The target is the bacterial large ribosomal subunit protein uL13.

Target sequence: MKSYMAKPNEVERKWYVVDAEGKTLGRLSSEIATILRGKNKPEFTPHVDTGDFVIVVNAEKVALTGKKLDQSFYTYHTGHPGGLRQVSFRRLLAEKPESLVYNAVKGMLPKTRLGRQMLTKLKVYAGPNHKHEAQQPEALELL

Starting minibinder sequence: GEEEEEELLINVFVFLQLLKEGRSASGLSEFVEDNPEYEDEIVDALIEIAEEMGITADELLDFVKDNPDLRRELRAAIRARRHHQ

Every structure and every effect on binding described here is a computational prediction, not a measurement.

In the starting binder, Ile10 rests against target Leu92, Lys96 and Ser99, and Glu30 against target Lys111. Does predicted binding go down with lysine in place of Ile10 and histidine in place of Glu30?

Prediction: Yes, it goes down sharply, and the variant has no reliable pose. Lysine may be ill suited to a partly greasy patch beside target Lys96, but the two edits cannot be judged separately. Neither is kept.

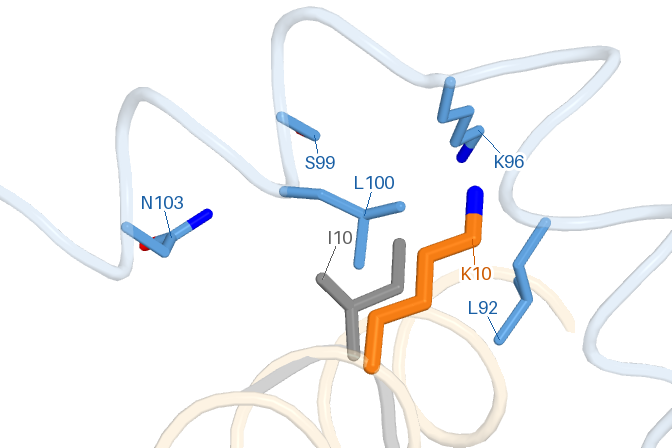
Lysine in place of Ile10, overlaid on the earlier pose, with the old side chain gray, the new one orange, and target residues including Leu92, Lys96 and Ser99 blue. Only one of the repeated predictions is pictured each time, with dashes for its possible hydrogen bonds; the description keeps to bonds found in a majority of the models.

Binder Phe13 touches target Leu64, Phe89 and Leu100, while binder Val14 touches target Leu25, Leu100, Asn103 and Ala104. Will tyrosine in place of Phe13 and alanine in place of Val14 let the modelled binder engage more strongly?

Prediction: Yes, more strongly, and this becomes the working design. Tyr13 meets target Leu25 and Phe89 and hydrogen-bonds to the Thr65 backbone, while Ala14 only grazes the target. The pose shifts, giving binder Glu7 a salt bridge to target Lys106. A smaller residue at 14 may let the first helix settle differently, though neither edit is isolated.

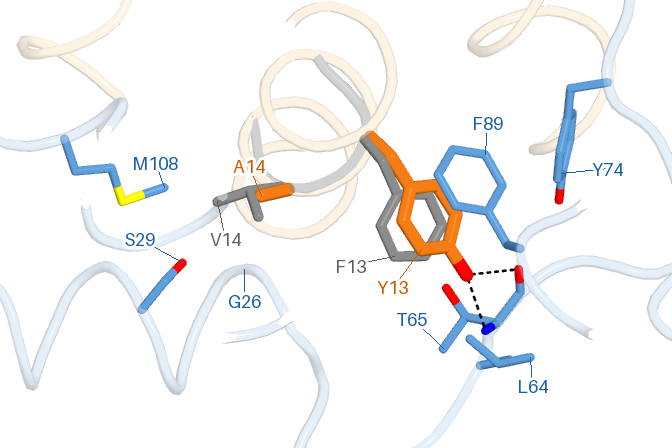
Tyrosine in place of Phe13 and alanine in place of Val14, near target Gly26, Thr65 and Phe89.

Binder Glu21, late in the first helix, hydrogen-bonds to target Thr24. Going by predicted binding, would we regret threonine in place of Glu21?

Prediction: Probably; binding gets far worse, so Glu21 stays. No dependable pose emerges. Threonine may be too short to preserve the hydrogen bond.

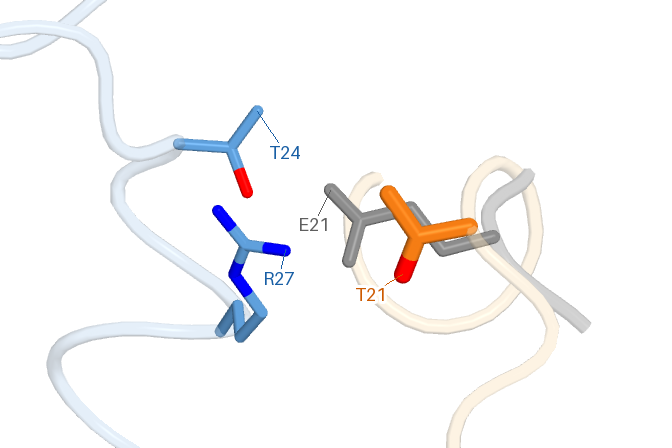
Threonine in place of Glu21, near target Thr24 and Arg27.

The binder's loop residue Arg23 lies against like-charged target Arg27 and pairs with target Glu31. Its third-helix Glu48 brushes target Thr75 and Tyr76. What affinity change is expected with histidine in place of Arg23 and arginine in place of Glu48?

Prediction: None to speak of, and the working design stands. In a shifted pose, His23 touches target Gly26 and Met108, while binder Arg48 meets target Tyr74 and hydrogen-bonds to the Thr75 backbone. Gains may simply offset the lost salt bridges.

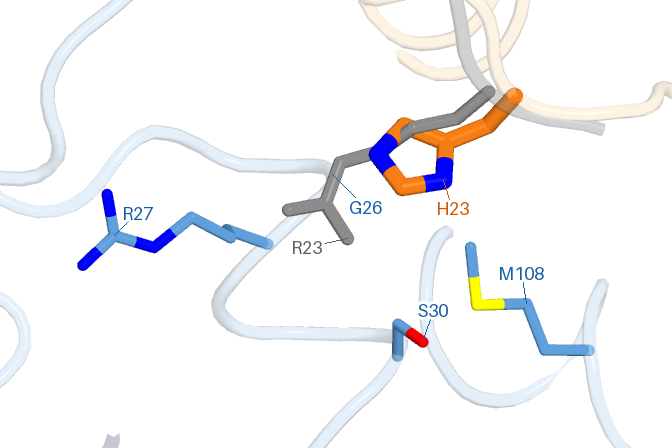
Histidine in place of Arg23, near target Gly26, Arg27 and Met108.

Binder Leu9 leans on target Val87, while Arg81, in the binder's fifth helix, has no lasting target contact. With methionine in place of both Leu9 and Arg81, do we lose predicted affinity?

Prediction: Yes, it falls steeply, and both edits are dropped. The binder cannot be placed with confidence. Losing leucine's fit is a plausible cause, though the other edit could affect the fold.

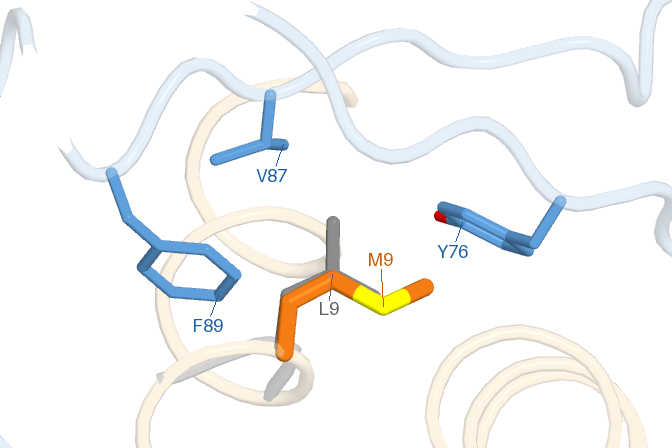
Methionine in place of Leu9, near target Tyr76, Val87 and Phe89.

Glu30, in the binder's second helix, now forms a salt bridge with target Arg37. Does computed binding go down with lysine in place of Glu30?

Prediction: Yes, a long way, so Glu30 remains. There is no trustworthy pose, but reversing the charge probably turns attraction to the arginine into repulsion.

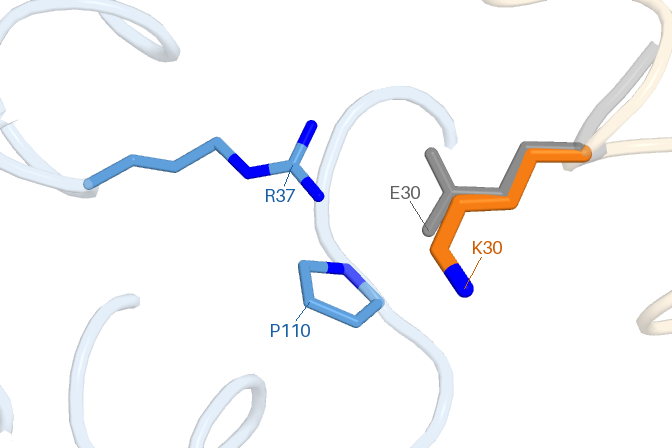
Lysine in place of Glu30, near target Arg37 and Pro110.

Binder Glu21 still hydrogen-bonds to target Thr24. Will proline in place of Glu21 make the modelled binder hold more strongly?

Prediction: No, far less strongly, and the edit is discarded. The pose is uncertain. Like threonine, proline lacks glutamate's long polar reach, and it may also distort the helix.

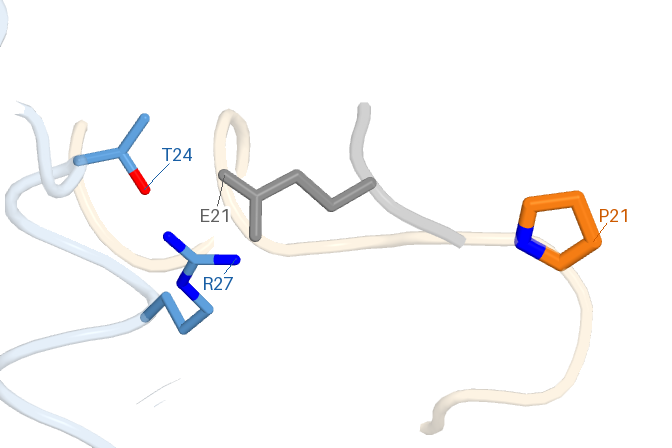
Proline in place of Glu21, near target Thr24 and Arg27.

Binder Gln17 hydrogen-bonds to target Thr65 and the backbone of target Leu25 and Gly26. Is glutamate in place of Gln17 an edit to regret, in terms of expected binding?

Prediction: No, it improves binding and joins the working design. Glu17 keeps those bonds, nestles against target Thr65 and adds a bond to its backbone. A charged carboxylate probably suits this cluster of hydrogen-bond donors better than an amide does.

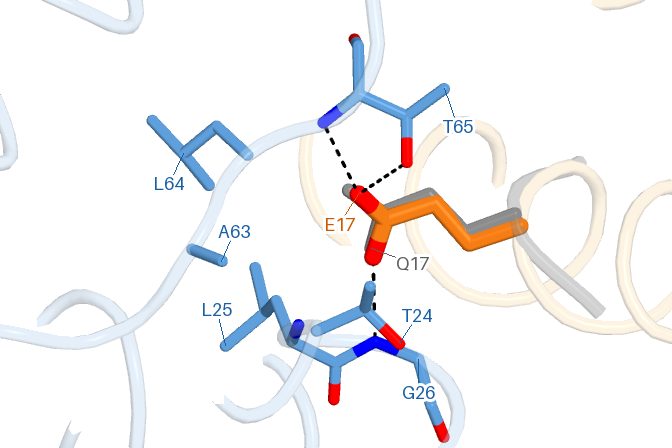
Glutamate in place of Gln17, near target Leu25, Gly26 and Thr65.

Binder Leu18 sits against target Gly26 and Ser30. What is the expected affinity change with phenylalanine in place of Leu18?

Prediction: A decrease, so leucine stays. The ring touches the same residues, and the contacts do not explain the loss.

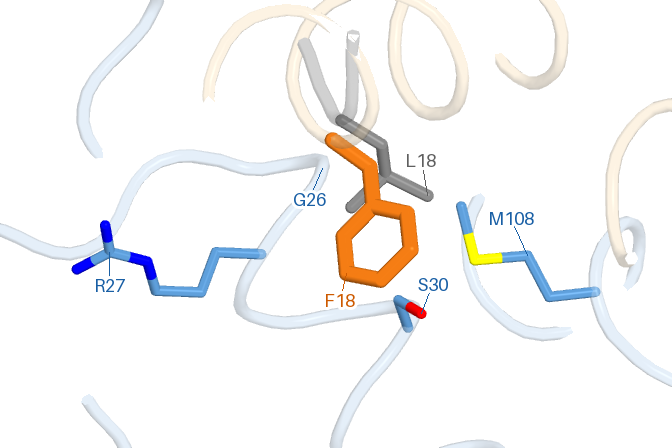
Phenylalanine in place of Leu18, near target Gly26 and Ser30.

Binder Tyr13 now contacts target Leu25, Leu64, Thr65, Leu69 and Phe89, and hydrogen-bonds to the Thr65 backbone. With phenylalanine in place of Tyr13, do we lose computed affinity?

Prediction: No, we gain it, and the edit is kept. Phe13 rests on target Leu64 and Phe89, and binder Glu5 gains contact with target Tyr76. In this largely nonpolar pocket, burying a hydroxyl may cost more than its hydrogen bond repays. This also suggests that Ala14 drove the earlier paired gain.

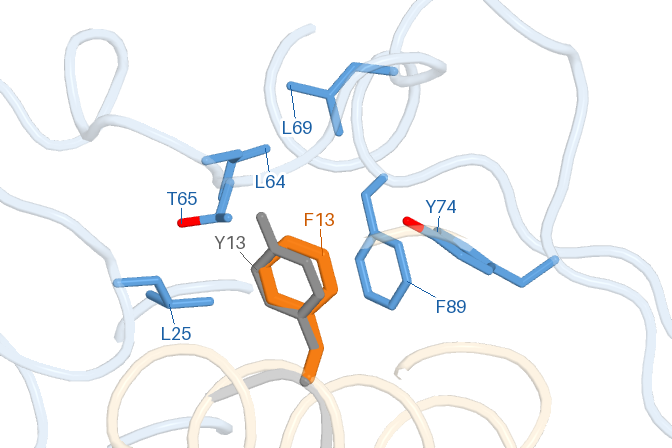
Phenylalanine in place of Tyr13, near target Leu64, Thr65 and Phe89.

Binder Glu5 touches target Tyr76, and binder Phe13 touches target Leu64 and Phe89. Does predicted binding drop with aspartate in place of Glu5 and tyrosine in place of Phe13?

Prediction: Yes, it drops, and neither edit is adopted. Asp5 forms a salt bridge with target Arg85, and binder Tyr13 regains its bond to the target Thr65 backbone. Given the previous variant, tyrosine is the likelier cause.

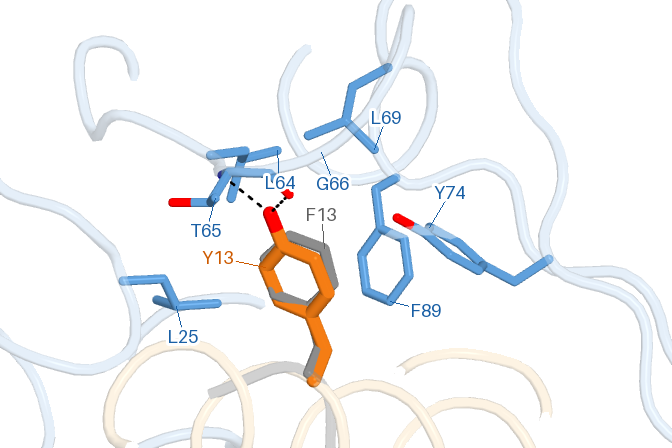
Tyrosine in place of Phe13, near target Leu64, Thr65, Tyr74 and Phe89.

Binder Ala14 lightly brushes target Gly26, Ser29, Ala104 and Met108. Will threonine in place of Ala14 give stronger modelled binding?

Prediction: No, much weaker, so alanine remains. Thr14 presses on target Asn103 and Ala104, while binder Glu2 loses its salt bridge to target Arg85. A branched, polar side chain may keep the helix from seating closely.

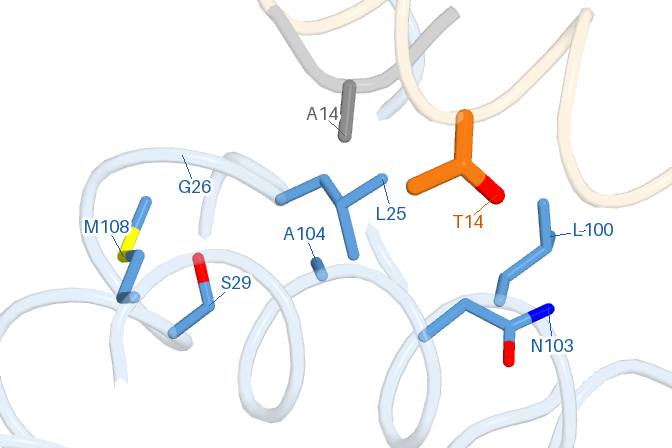
Threonine in place of Ala14, near target Asn103, Ala104 and Met108.

Binder Glu5 lies against target Tyr76, and third-helix Asp44 grazes target His77. Would the predicted binding make us regret aspartate in place of Glu5 and asparagine in place of Asp44?

Prediction: Not really; binding is about level, and the working design is unchanged. Asp5 touches target Arg85, and binder Asn44 skims target Tyr76. These conservative edits seem merely to trade one contact for another.

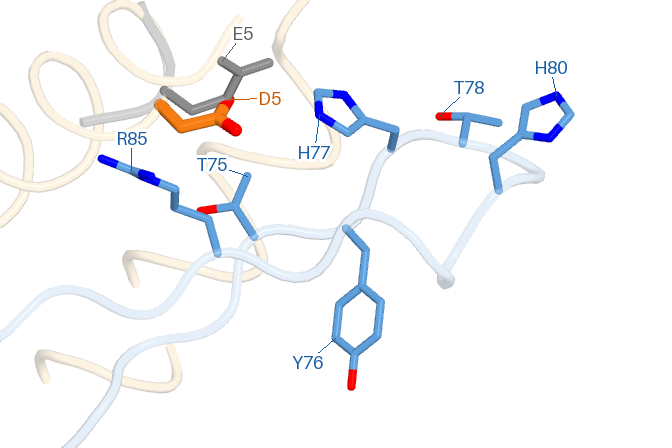
Aspartate in place of Glu5, near target Tyr76, His77 and Arg85.

Binder Glu2 forms a salt bridge with target Arg85, while second-helix Asp34 touches target Lys111 and hydrogen-bonds to its backbone. What affinity change is expected with proline in place of Glu2 and glutamate in place of Asp34?

Prediction: Hardly any, and neither edit is carried forward. Pro2 still touches target Arg85, suggesting that the salt bridge is dispensable. Binder Glu34 keeps its hold on target Lys111 and also reaches target Pro110.

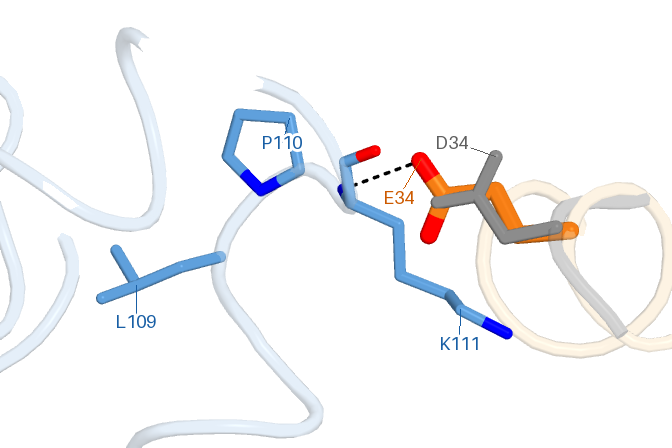
Glutamate in place of Asp34, near target Pro110 and Lys111.

Binder Glu6 touches target Leu92 and pairs with target Lys96, while second-helix Leu28 makes no consistent target contact. With isoleucine in place of Glu6 and phenylalanine in place of Leu28, do we lose predicted affinity?

Prediction: No, we gain it, and both edits enter the working design. Ile6 only skims target Val87 and Leu92, and binder Phe28 finds no steady partner on the target. Elsewhere, binder Glu5, Ile10 and Glu30 gain contacts with target His77, Phe89 and Pro110, respectively. The benefit may be indirect, through helix packing, and cannot be assigned to either edit.

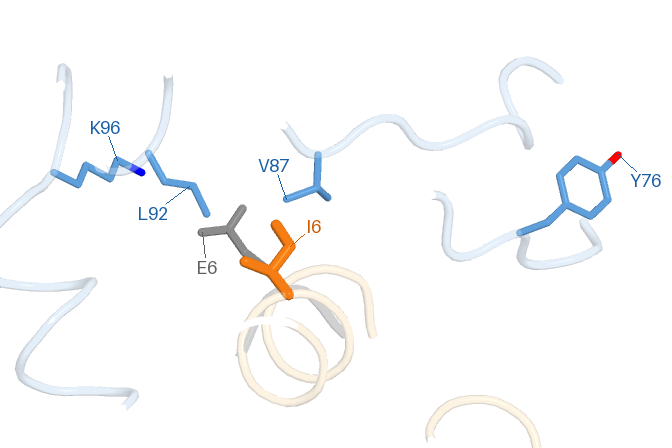
Isoleucine in place of Glu6, near target Val87, Leu92 and Lys96.

Binder Glu7 touches target Asn103 and pairs with target Lys106, while binder Ala14 still grazes target Gly26, Ser29, Ala104 and Met108. Does computed binding go down with glutamine in place of Glu7 and tryptophan in place of Ala14?

Prediction: Yes, drastically, and both edits are dropped. No credible pose is found. Tryptophan probably cannot fit where even threonine fares badly, though losing the salt bridge may contribute.

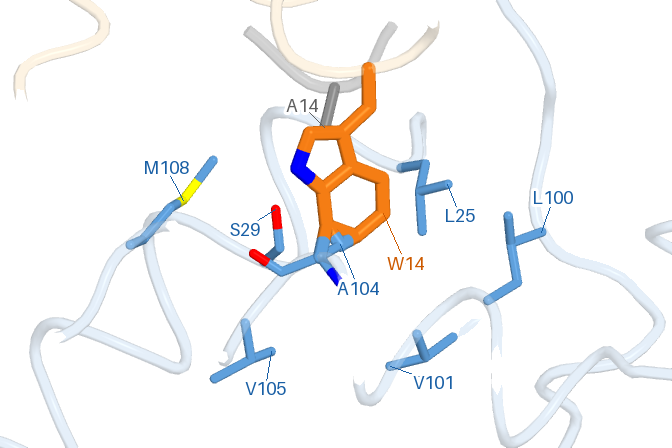
Tryptophan in place of Ala14, near target Ser29, Ala104 and Met108.

Binder Glu2 rests on target Arg85, and binder Phe13 on target Leu64, Thr65 and Phe89. Will aspartate in place of both Glu2 and Phe13 let the modelled binder engage more strongly?

Prediction: No, far less strongly, so neither is kept. Asp2 pairs with target Arg85, but binder Asp13 retains only target Phe89, and binder Glu17 loses its bond to the target Thr65 backbone. Putting a charge in the nonpolar pocket is the likelier problem.

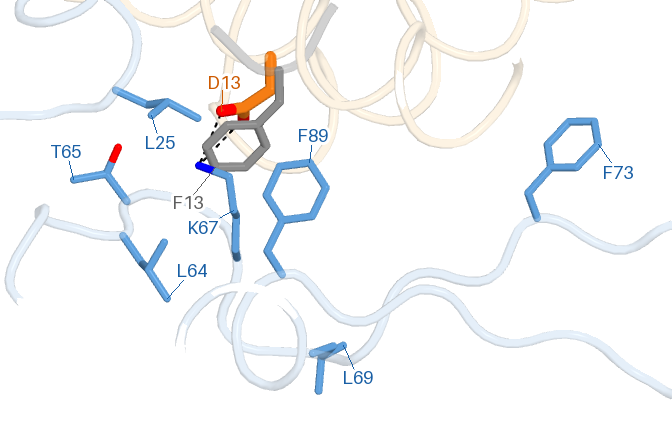
Aspartate in place of Phe13, near target Leu64, Thr65 and Phe89.

The best design overall has isoleucine in place of Glu6, alanine in place of Val14, glutamate in place of Gln17 and phenylalanine in place of Leu28. It is predicted to bind far better than the start, with a confidently modelled interface.

Final sequence: GEEEEIELLINVFAFLELLKEGRSASGFSEFVEDNPEYEDEIVDALIEIAEEMGITADELLDFVKDNPDLRRELRAAIRARRHHQ

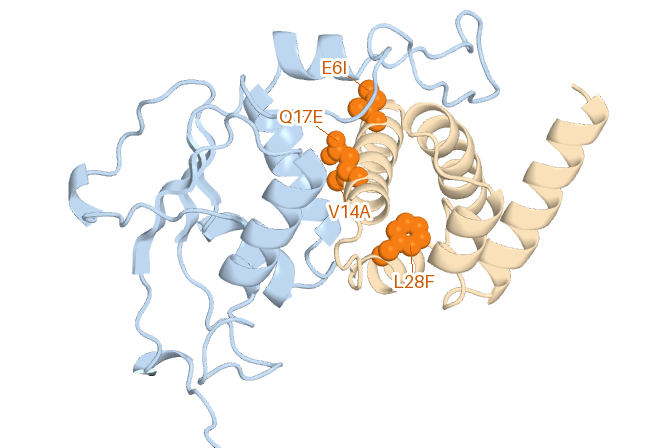
The final complex, with the target pale blue, the binder pale orange, and side chains that differ from the start as orange spheres.

The predictions favor a binder whose first helix carries most of the interface. Its nonpolar side chains are Leu9 against target Val87, Ile10 against target Phe89, Leu92 and Leu100, Phe13 against target Leu64 and Phe89, and Leu18 against target Gly26 and Ser30, with a small alanine at 14. They also favor glutamates at binder position 17 for the backbone of target Leu25, Gly26 and Thr65, at 21 for target Thr24, and at 30 for target Arg37. Binder Ile6 and Phe28 are supported only as a pair, and the evidence for Leu9 and Ile10 also comes from paired edits.

Binder positions 2, 5, 23, 34, 44 and 48 appear more tolerant. The predictions argue against a hydroxyl or negative charge at 13, added bulk at 14, phenylalanine at 18, threonine or proline at 21, and a positive charge at 30.